# Nanobody variants against a MarR-type protein

The target is an HTH marR-type domain-containing protein from Actinomycetes.

Target sequence: MSTEPDPATSAWMSMRRLVLELHDRRAAVSEETGMSYLRVKALHRLMAGPLPMRELSAALMTDAPYTTVMVDDLEKRGLATRKVNPSDRRSKLVEITPAGRGVARKAEQVQSAPPTAIAALSQKDLATLERTLRRLVDDTAP

Starting nanobody, numbered sequentially along the chain: QVQLVESGGGLVQPGRSLRLSCAASGYAFYLFDMAWYRQAPGKQRELVASISSTYSTYYADSVKGRFTISRDNGKNTVYLQMNSLKPEDTAVYYCNVPWGDYWGQGTQVTVSS

The two are predicted to dock like this:
């Protein structure tokens, strides 16, 4: 019999299993949006403001040619556009469009919908869980 | 339901400062990015600054170095410190939750001699 993990390790392993395995929403997001999950991630990054192509490539952990193909497709779909970079005229800024923001919000709705198992918790257990997770999120803020 | 209430706008002379505040309620503020937009008469609404839930910031080039966005998750409030104000900063300033497409009603900032 393997050694039972301590409660902290068990909690962490359970969170990973819930989010990454039991309720992985990547396929649902792709189906809902009609495009690859990586394209959705690009829109997610652009919600915070325009990015140079190089920074977008780095954020997506992909190479420049693939990022260019992806941004071309997003432009064709009307979800992003390229603009002149006032800080560096040799690069273009990629900016999300209003339609792109709509798609990103829809994708976020799919990703953020609580699994039935969480929604079915008692109000007491749900309040405790939310309070504890909020504290953990706040403690890791810079 | 989500409510965003801006304050701190007004009429000021060029070179002066203003601090805008946006009090948020009705949602888990600490999980969401916040943004300030502005709209001058006859112009499109433009992103001025944003701050992520993990405190990463963005500034439009026109305000970089003069404006500072910040947040206080304990007070559910986002701020825009606006220094060295110029007439071209004159606009209605809106607080925004980008992910929920929620907007405040705006606060007027007028920079004029």
């Amino acid at each position: 019999m393997s050694t039972e993990p301590d409660p902290a390790t068990s909690a962490w392993m359970s969170m990973r299993r819930l989010v990454l395995e039991l309720h992985d929403r990547r396929a649902a997001v792709s189906e809902e949006t009609g495009m690859s999950y990586l394209r959705v991630k690009a829109l997610h990054r652009l919600m915070a403001g325009p990015l140079p192509m190089r920074e977008l490539s780095a954020a997506l952990m992909t190479d420049a040619p693939y990022t260019t193909v992806m941004v071309d497709d997003l432009e064709k779909r009307g979800l992003a556009t390229r603009k002149v970079n006032p800080s560096d005229r040799r690069s273009k800024l990629v900016e999300i469009t209003p339609a792109g923001r709509g798609v990103a919000r829809k994708a976020e709705q799919v990703q953020s919908a609580p699994p039935t198992a969480i929604a079915a918790l008692s109000q007491k257990d749900l309040a405790t869980l939310e309070r504890t997770l909020r504290r953990l999120v706040d403690d890791t803020a810079p | 339901q989500v409510q965003l209430v801006e304050s701190g706008g007004g009429l000021v002379q060029p070179g002066r400062s203003l601090r805008l505040s946006c009090a948020a309620s009705g949602y888990a503020f600490y999980l969401f990015d916040m943004a300030w937009y502005r709209q001058a008469p006859g112009k499109q609404r433009e992103l001025v600054a944003s701050i992520s839930s993990t405190y990463s910031t963005y500034y439009a080039d026109s305000v970089k170095g003069r404006f500072t966005i910040s947040r206080d998750n304990g007070k559910n409030t986002v701020y825009l410190q606006m220094n060295s104000l110029k007439p071209e900063d004159t606009a209605v300033y809106y607080c925004n939750v980008p992910w929920g497409d929620y907007w405040g009603q705006g606060t007027q900032v007028t920079v004029s001699s």

Every effect described here rests on how a computational model rates the interface, so both structures and outcomes are predicted rather than measured.

1. The variant S52T+P98I changes the nanobody's CDR2, where S52 has no stable contact, and CDR3, where the P98 backbone hydrogen-bonds to target R105. It comes out ahead in the prediction and becomes the parent sequence. I98 keeps that bond and adds contact with target M47, while T52 only grazes target A48. The hydrophobic contact may explain the gain, though binder Y27 also reaches target E130 and binder N73 bonds to target D138.

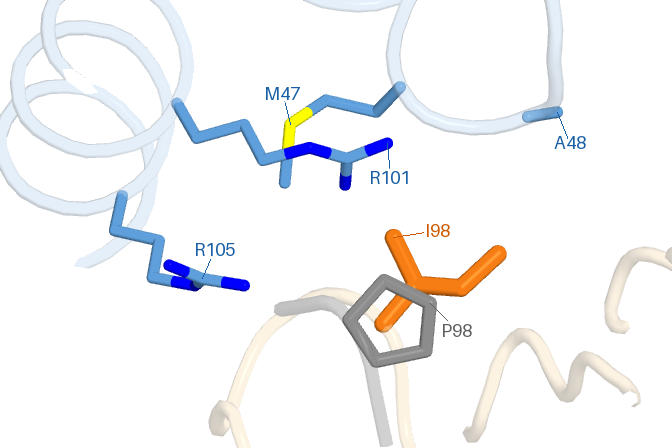
P98I, with the old side chain gray, the new one orange and target M47, A48, R101 and R105 blue. The close-ups each come from a single predicted structure, whose polar contacts are dashed; only those that persist from model to model count as bonds in the text.

2. In CDR3, W99A+D101F replaces a tryptophan lying against target H44, M47, A104 and E108, and an aspartate salt-bridged to target R105. Computed binding goes down. A99 hardly reaches the target, F101 meets target R105 and Q109 without a charge pair, and binder I98 loses its backbone bond. Lost packing and the lost salt bridge could both contribute.

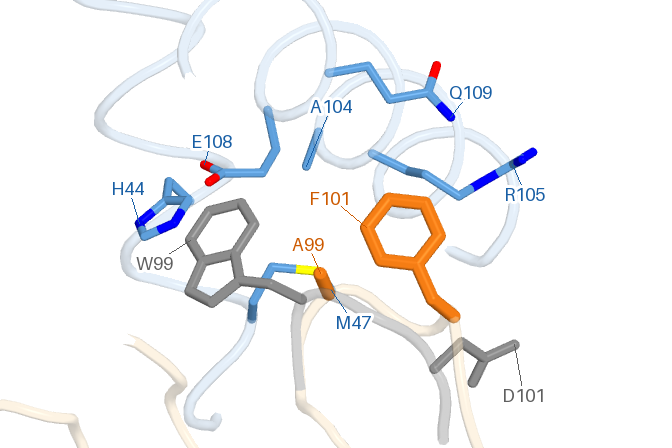
W99A+D101F beside target H44, M47, A104, R105, E108 and Q109.

3. Y30R+D101L alters the same aspartate and a CDR1 tyrosine that hydrogen-bonds to target E130 and rests on target R134 and V137. The predicted effect is strongly negative. The nanobody cannot be placed reliably, but leucine cannot form the salt bridge, and arginine might be repelled by target R134.

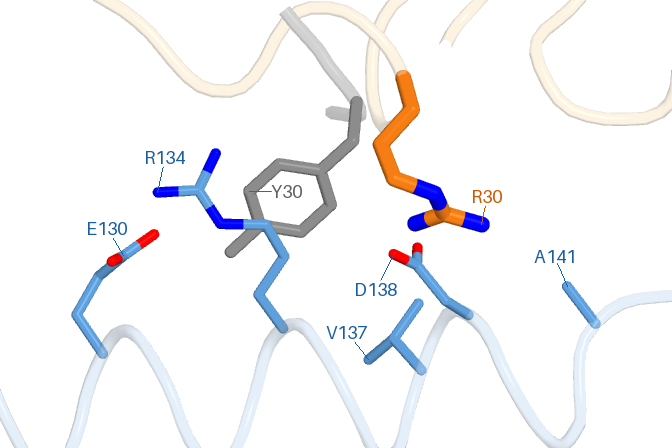
Y30R near target E130, R134, V137 and D138.

4. W99H+D101Y swaps the residue covering the target's H44/M47 patch and the partner of target R105. This variant underperforms badly in silico. No dependable pose emerges; plausibly, the more polar histidine suits the patch poorly while tyrosine gives up the charge pair.

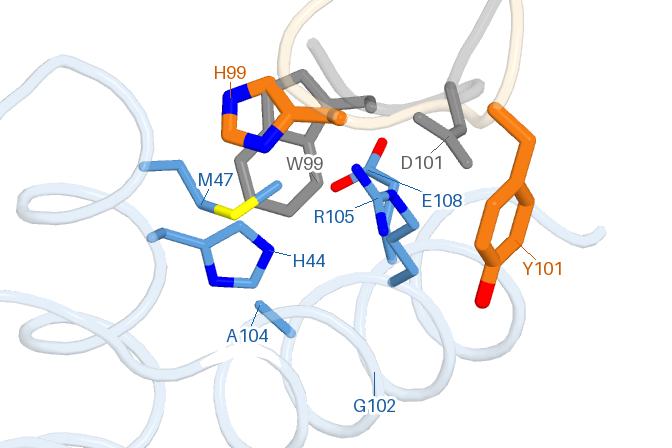
W99H+D101Y with target H44, M47, A104, R105 and E108.

5. Y27F+Y55D changes CDR1's Y27, which contacts target E130 and R134, and CDR2's Y55, which leans on target A141 and P142. The pair is predicted to be very damaging. The binding mode becomes uncertain, so repulsion between the new aspartate and target D139 is only a guess.

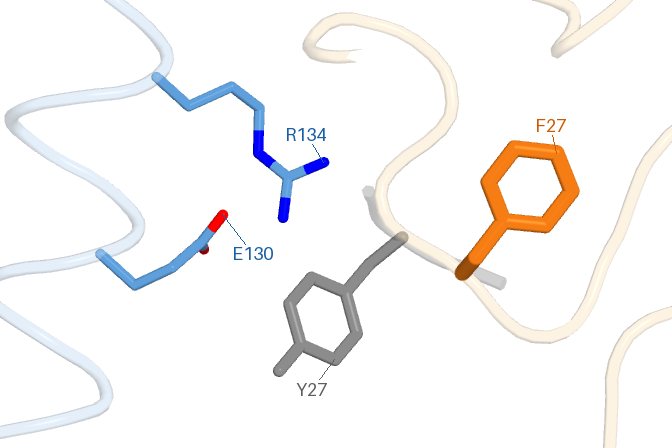
Y27F laid onto the parent's pose, with target E130 and R134.

6. Y55R+W99L replaces the tyrosine beside target A141 and P142 and the tryptophan on the target's H44/M47 patch. Computed binding goes up, and both swaps enter the parent sequence. R55 forms a salt bridge with target D139, and L99 retains the tryptophan's packing partners, though not its backbone bond to target R105. Binder Y30 and N73 also settle against target D138. The new charge pair may help, and leucine appears sufficient for the patch.

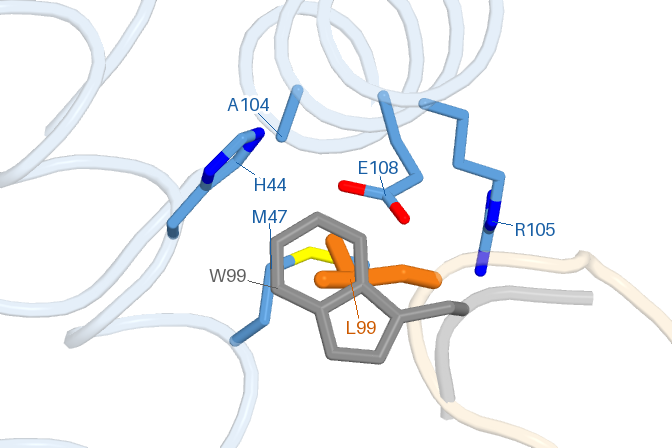
W99L among target H44, M47, A104, R105 and E108.

7. Y27R+Y58L pairs a swap at Y27, now without a consistent contact, with one at CDR2's Y58, which lies over the target's G49/P50 loop. The variant comes out far behind in the prediction. R27 gains a salt bridge to target E130, binder Y30 loses its bond to that glutamate, and L58 still meets the loop. These contacts hardly explain so large a drop, although a flat ring may fit glycine and proline better than leucine does.

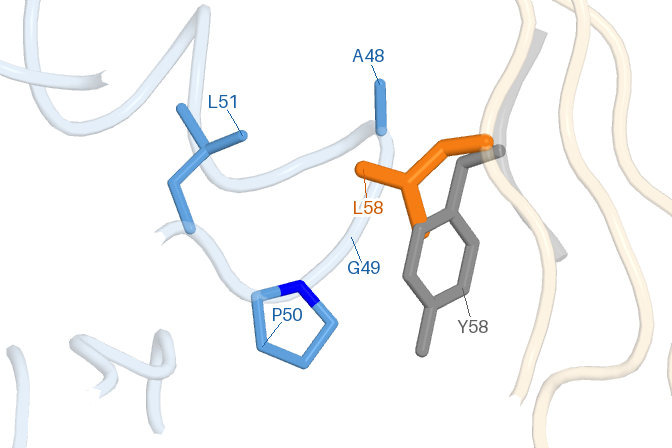
Y58L beside target A48, G49, P50 and L51.

8. S56A+L99F changes a CDR2 serine with no regular partner and the leucine on target H44, M47, A104 and E108. It is predicted to be tolerated, with essentially no change, and the parent sequence stays. F99 covers the same residues except target A104, suggesting that this patch accepts either hydrophobic shape.

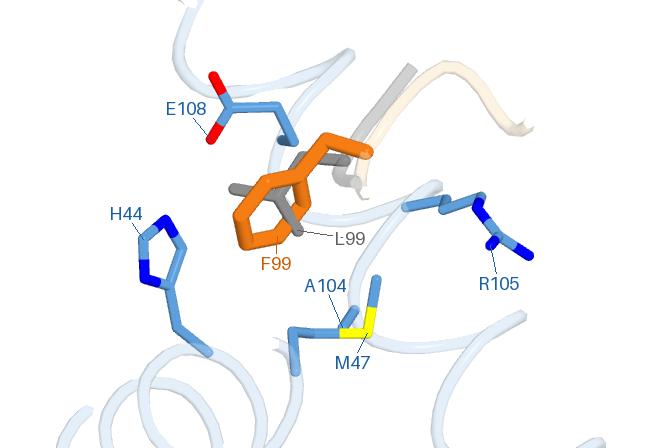
L99F with target H44, M47, A104, R105 and E108.

9. Within CDR2, S50A+Y58E replaces a serine hydrogen-bonded to the backbone of target A48 and the tyrosine on target G49 and P50. Computed binding goes down sharply. There is no trustworthy pose to inspect, but alanine lacks the hydroxyl, and glutamate is probably a poor substitute for a ring on this nonpolar loop.

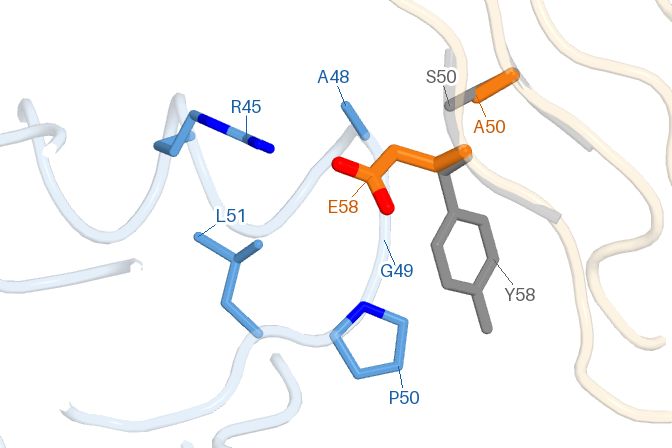
S50A+Y58E laid onto the parent's pose, with target R45, A48, G49, P50 and L51.

10. S50R+L99I changes the serine bonded to target A48 and the leucine on the target's H44/M47 patch. It underperforms by a wide margin in silico. I99 keeps the leucine's partners, but R50 loses the hydrogen bond and brings positive charge close to target R45. The pose shifts and binder Y58 leaves target G49, making arginine's bulk and charge the likelier cause.

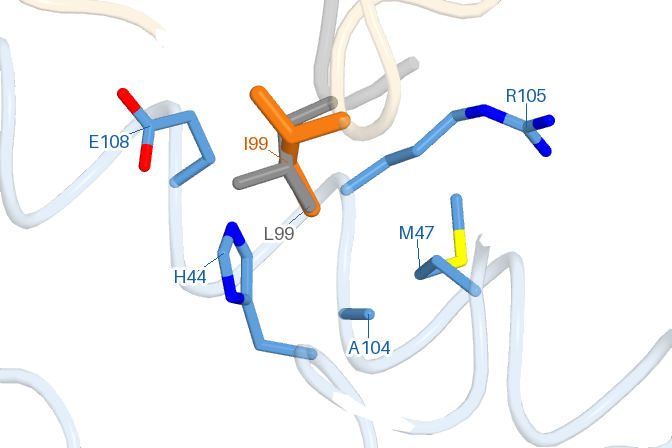
L99I among target H44, M47, A104, R105 and E108.

11. Y30N+T54I+L99F alters the tyrosine on target E130, R134, V137 and D138, a CDR2 threonine brushing target D139, and the leucine beside target M47. The predicted effect is heavily negative. N30 bonds to target D138 but loses E130 and R134, I54 meets target P142, and F99 occupies the usual patch. Binder N73 also loses its hydrogen bonds. Since variant 8 tolerates F99, suspicion falls on the other swaps, especially the loss of the tyrosine ring.

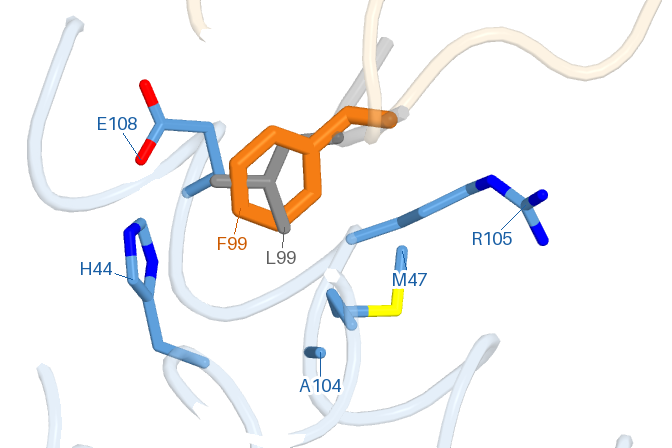
L99F beside target H44, M47, A104, R105 and E108.

12. L31Y+S50T+D101Y changes a CDR1 leucine skimming target V137, the serine bonded to target A48 and the aspartate paired with target R105. Together they are predicted to be severely damaging. The pose is unresolved, leaving crowding by larger side chains and the missing salt bridge as possible explanations.

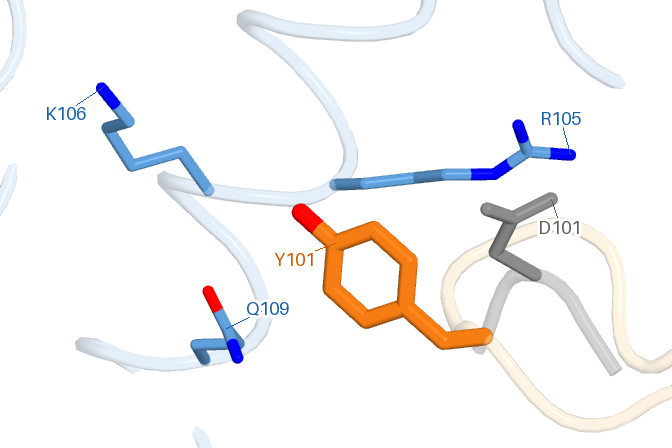
D101Y near target R105, K106 and Q109.

13. A28G+D33Y swaps two CDR1 residues, neither in lasting contact with the target. The variant outperforms the parent sequence in silico and replaces it. G28 remains unengaged, while Y33 reaches target A48. That added packing may outweigh the hydrogen bonds lost from binder Y30 to target E130 and from binder Y37 to target R101, though glycine could also help the loop adjust.

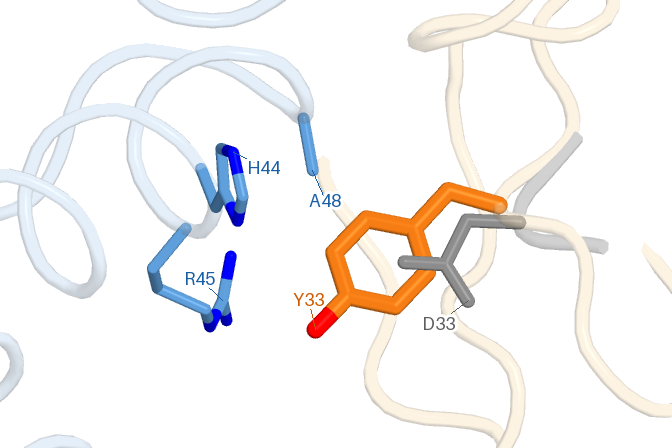
D33Y with target H44, R45 and A48.

14. T54D+S56A+L99F changes a threonine now without a stable partner, a serine just reaching target R45, and the leucine on the target's H44/M47 patch. The combination is predicted to be advantageous, and all three swaps are kept. Their own contacts scarcely change, but binder Y33 gains a hydrogen bond to target H44. Because S56A+L99F is neutral in variant 8, the gain may reflect D54 or cooperation with the newer Y33.

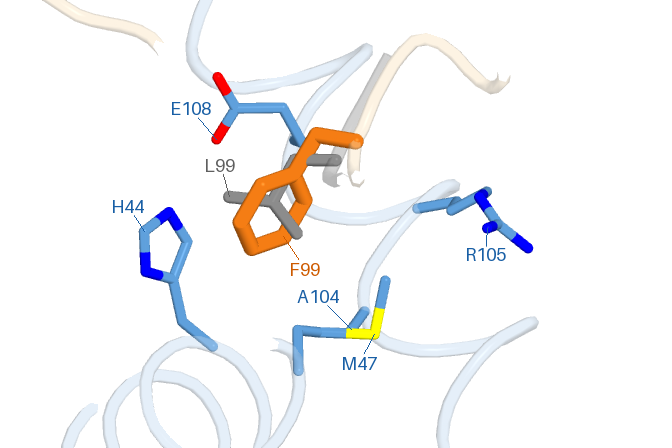
L99F among target H44, M47, A104, R105 and E108.

15. Y30D+Y33L+T52V replaces the tyrosine on target R134, V137 and D138, the tyrosine on target H44 and A48, and a threonine lightly touching target R45 and A48. Computed binding goes down steeply. No reliable arrangement is found; removing both rings and putting an acid near target D138 are plausible causes.

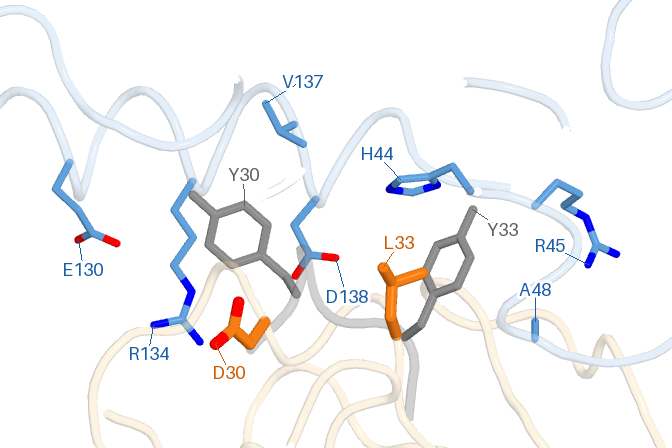
Y30D+Y33L laid onto the parent's pose, with target H44, A48, R134, V137 and D138.

16. Y58Q+I98M alters the tyrosine over the target's G49/P50 loop and the isoleucine contacting target M47 and R105. In the prediction, it comes out well behind. Its placement is uncertain, but these flexible side chains may fit less snugly than the ring and branched chain they replace.

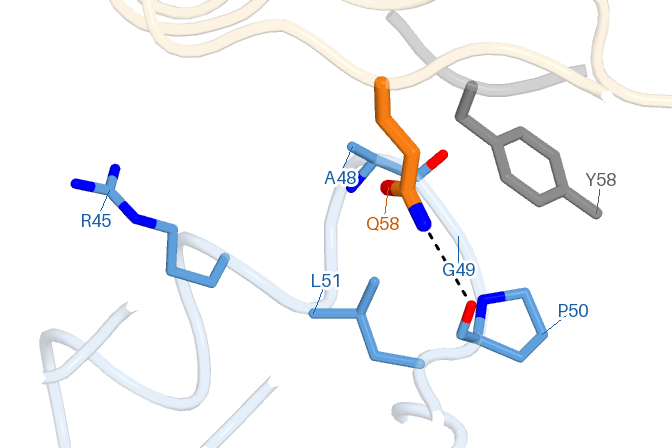
Y58Q beside target R45, A48, G49, P50 and L51.

17. Y30I+S50D swaps the tyrosine on target R134, V137 and D138 and the serine bonded to target A48. The predicted effect is large and negative. The model settles on no convincing pose. Isoleucine may lack the ring's reach, and aspartate cannot normally donate a hydrogen bond to a backbone carbonyl.

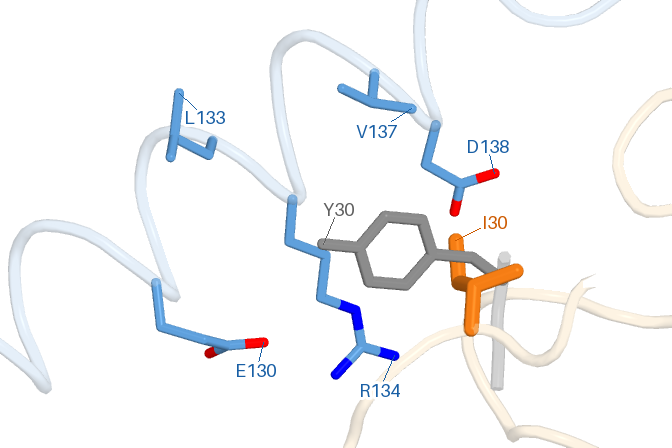
Y30I laid onto the parent's pose, with target E130, L133, R134, V137 and D138.

18. Y58V+I98E changes the tyrosine on target G49 and P50 and the isoleucine against target M47. This variant greatly underperforms in silico. Its contacts cannot be read with confidence, but valine probably covers too little of the loop, and glutamate would put charge against a hydrophobic neighbour.

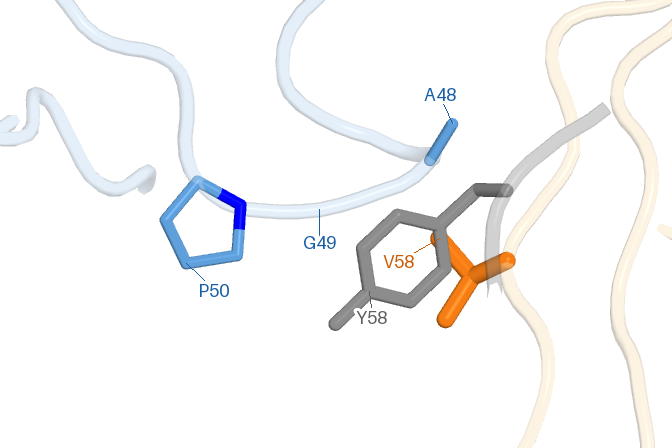
Y58V with target A48, G49 and P50.

Variant 14 is the best design overall, far ahead of the start in the prediction and with a confidently modelled interface. It carries A28G+D33Y+S52T+T54D+Y55R+S56A+P98I+W99F.

Final sequence: QVQLVESGGGLVQPGRSLRLSCAASGYGFYLFYMAWYRQAPGKQRELVASITSDRATYYADSVKGRFTISRDNGKNTVYLQMNSLKPEDTAVYYCNVIFGDYWGQGTQVTVSS

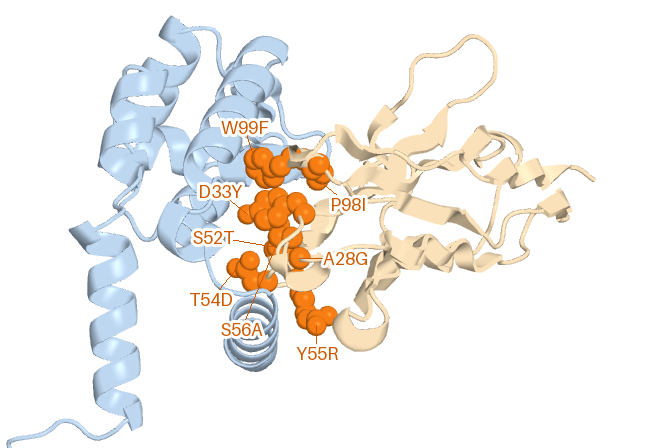
The final complex, with the target pale blue, the nanobody pale orange and side chains that differ from the start as orange spheres.

Because the swaps always come in groups, preferences at single positions are inferences. In CDR3, the predictions favor hydrophobic side chains around target H44, M47 and A104, namely isoleucine at 98 and phenylalanine or leucine at 99, with D101 pairing with target R105. Along the target's H44 to P50 stretch, they favor tyrosines at binder positions 33 and 58 and a small hydrogen-bond donor, serine, at 50. On the target helix spanning E130 to D138, they favor binder Y27 and Y30, supported by framework N73.

The predictions argue against combinations that remove the ring at binder position 30 or 58, replace S50, neutralize D101, put charge at 98, or leave a tiny or polar residue at 99.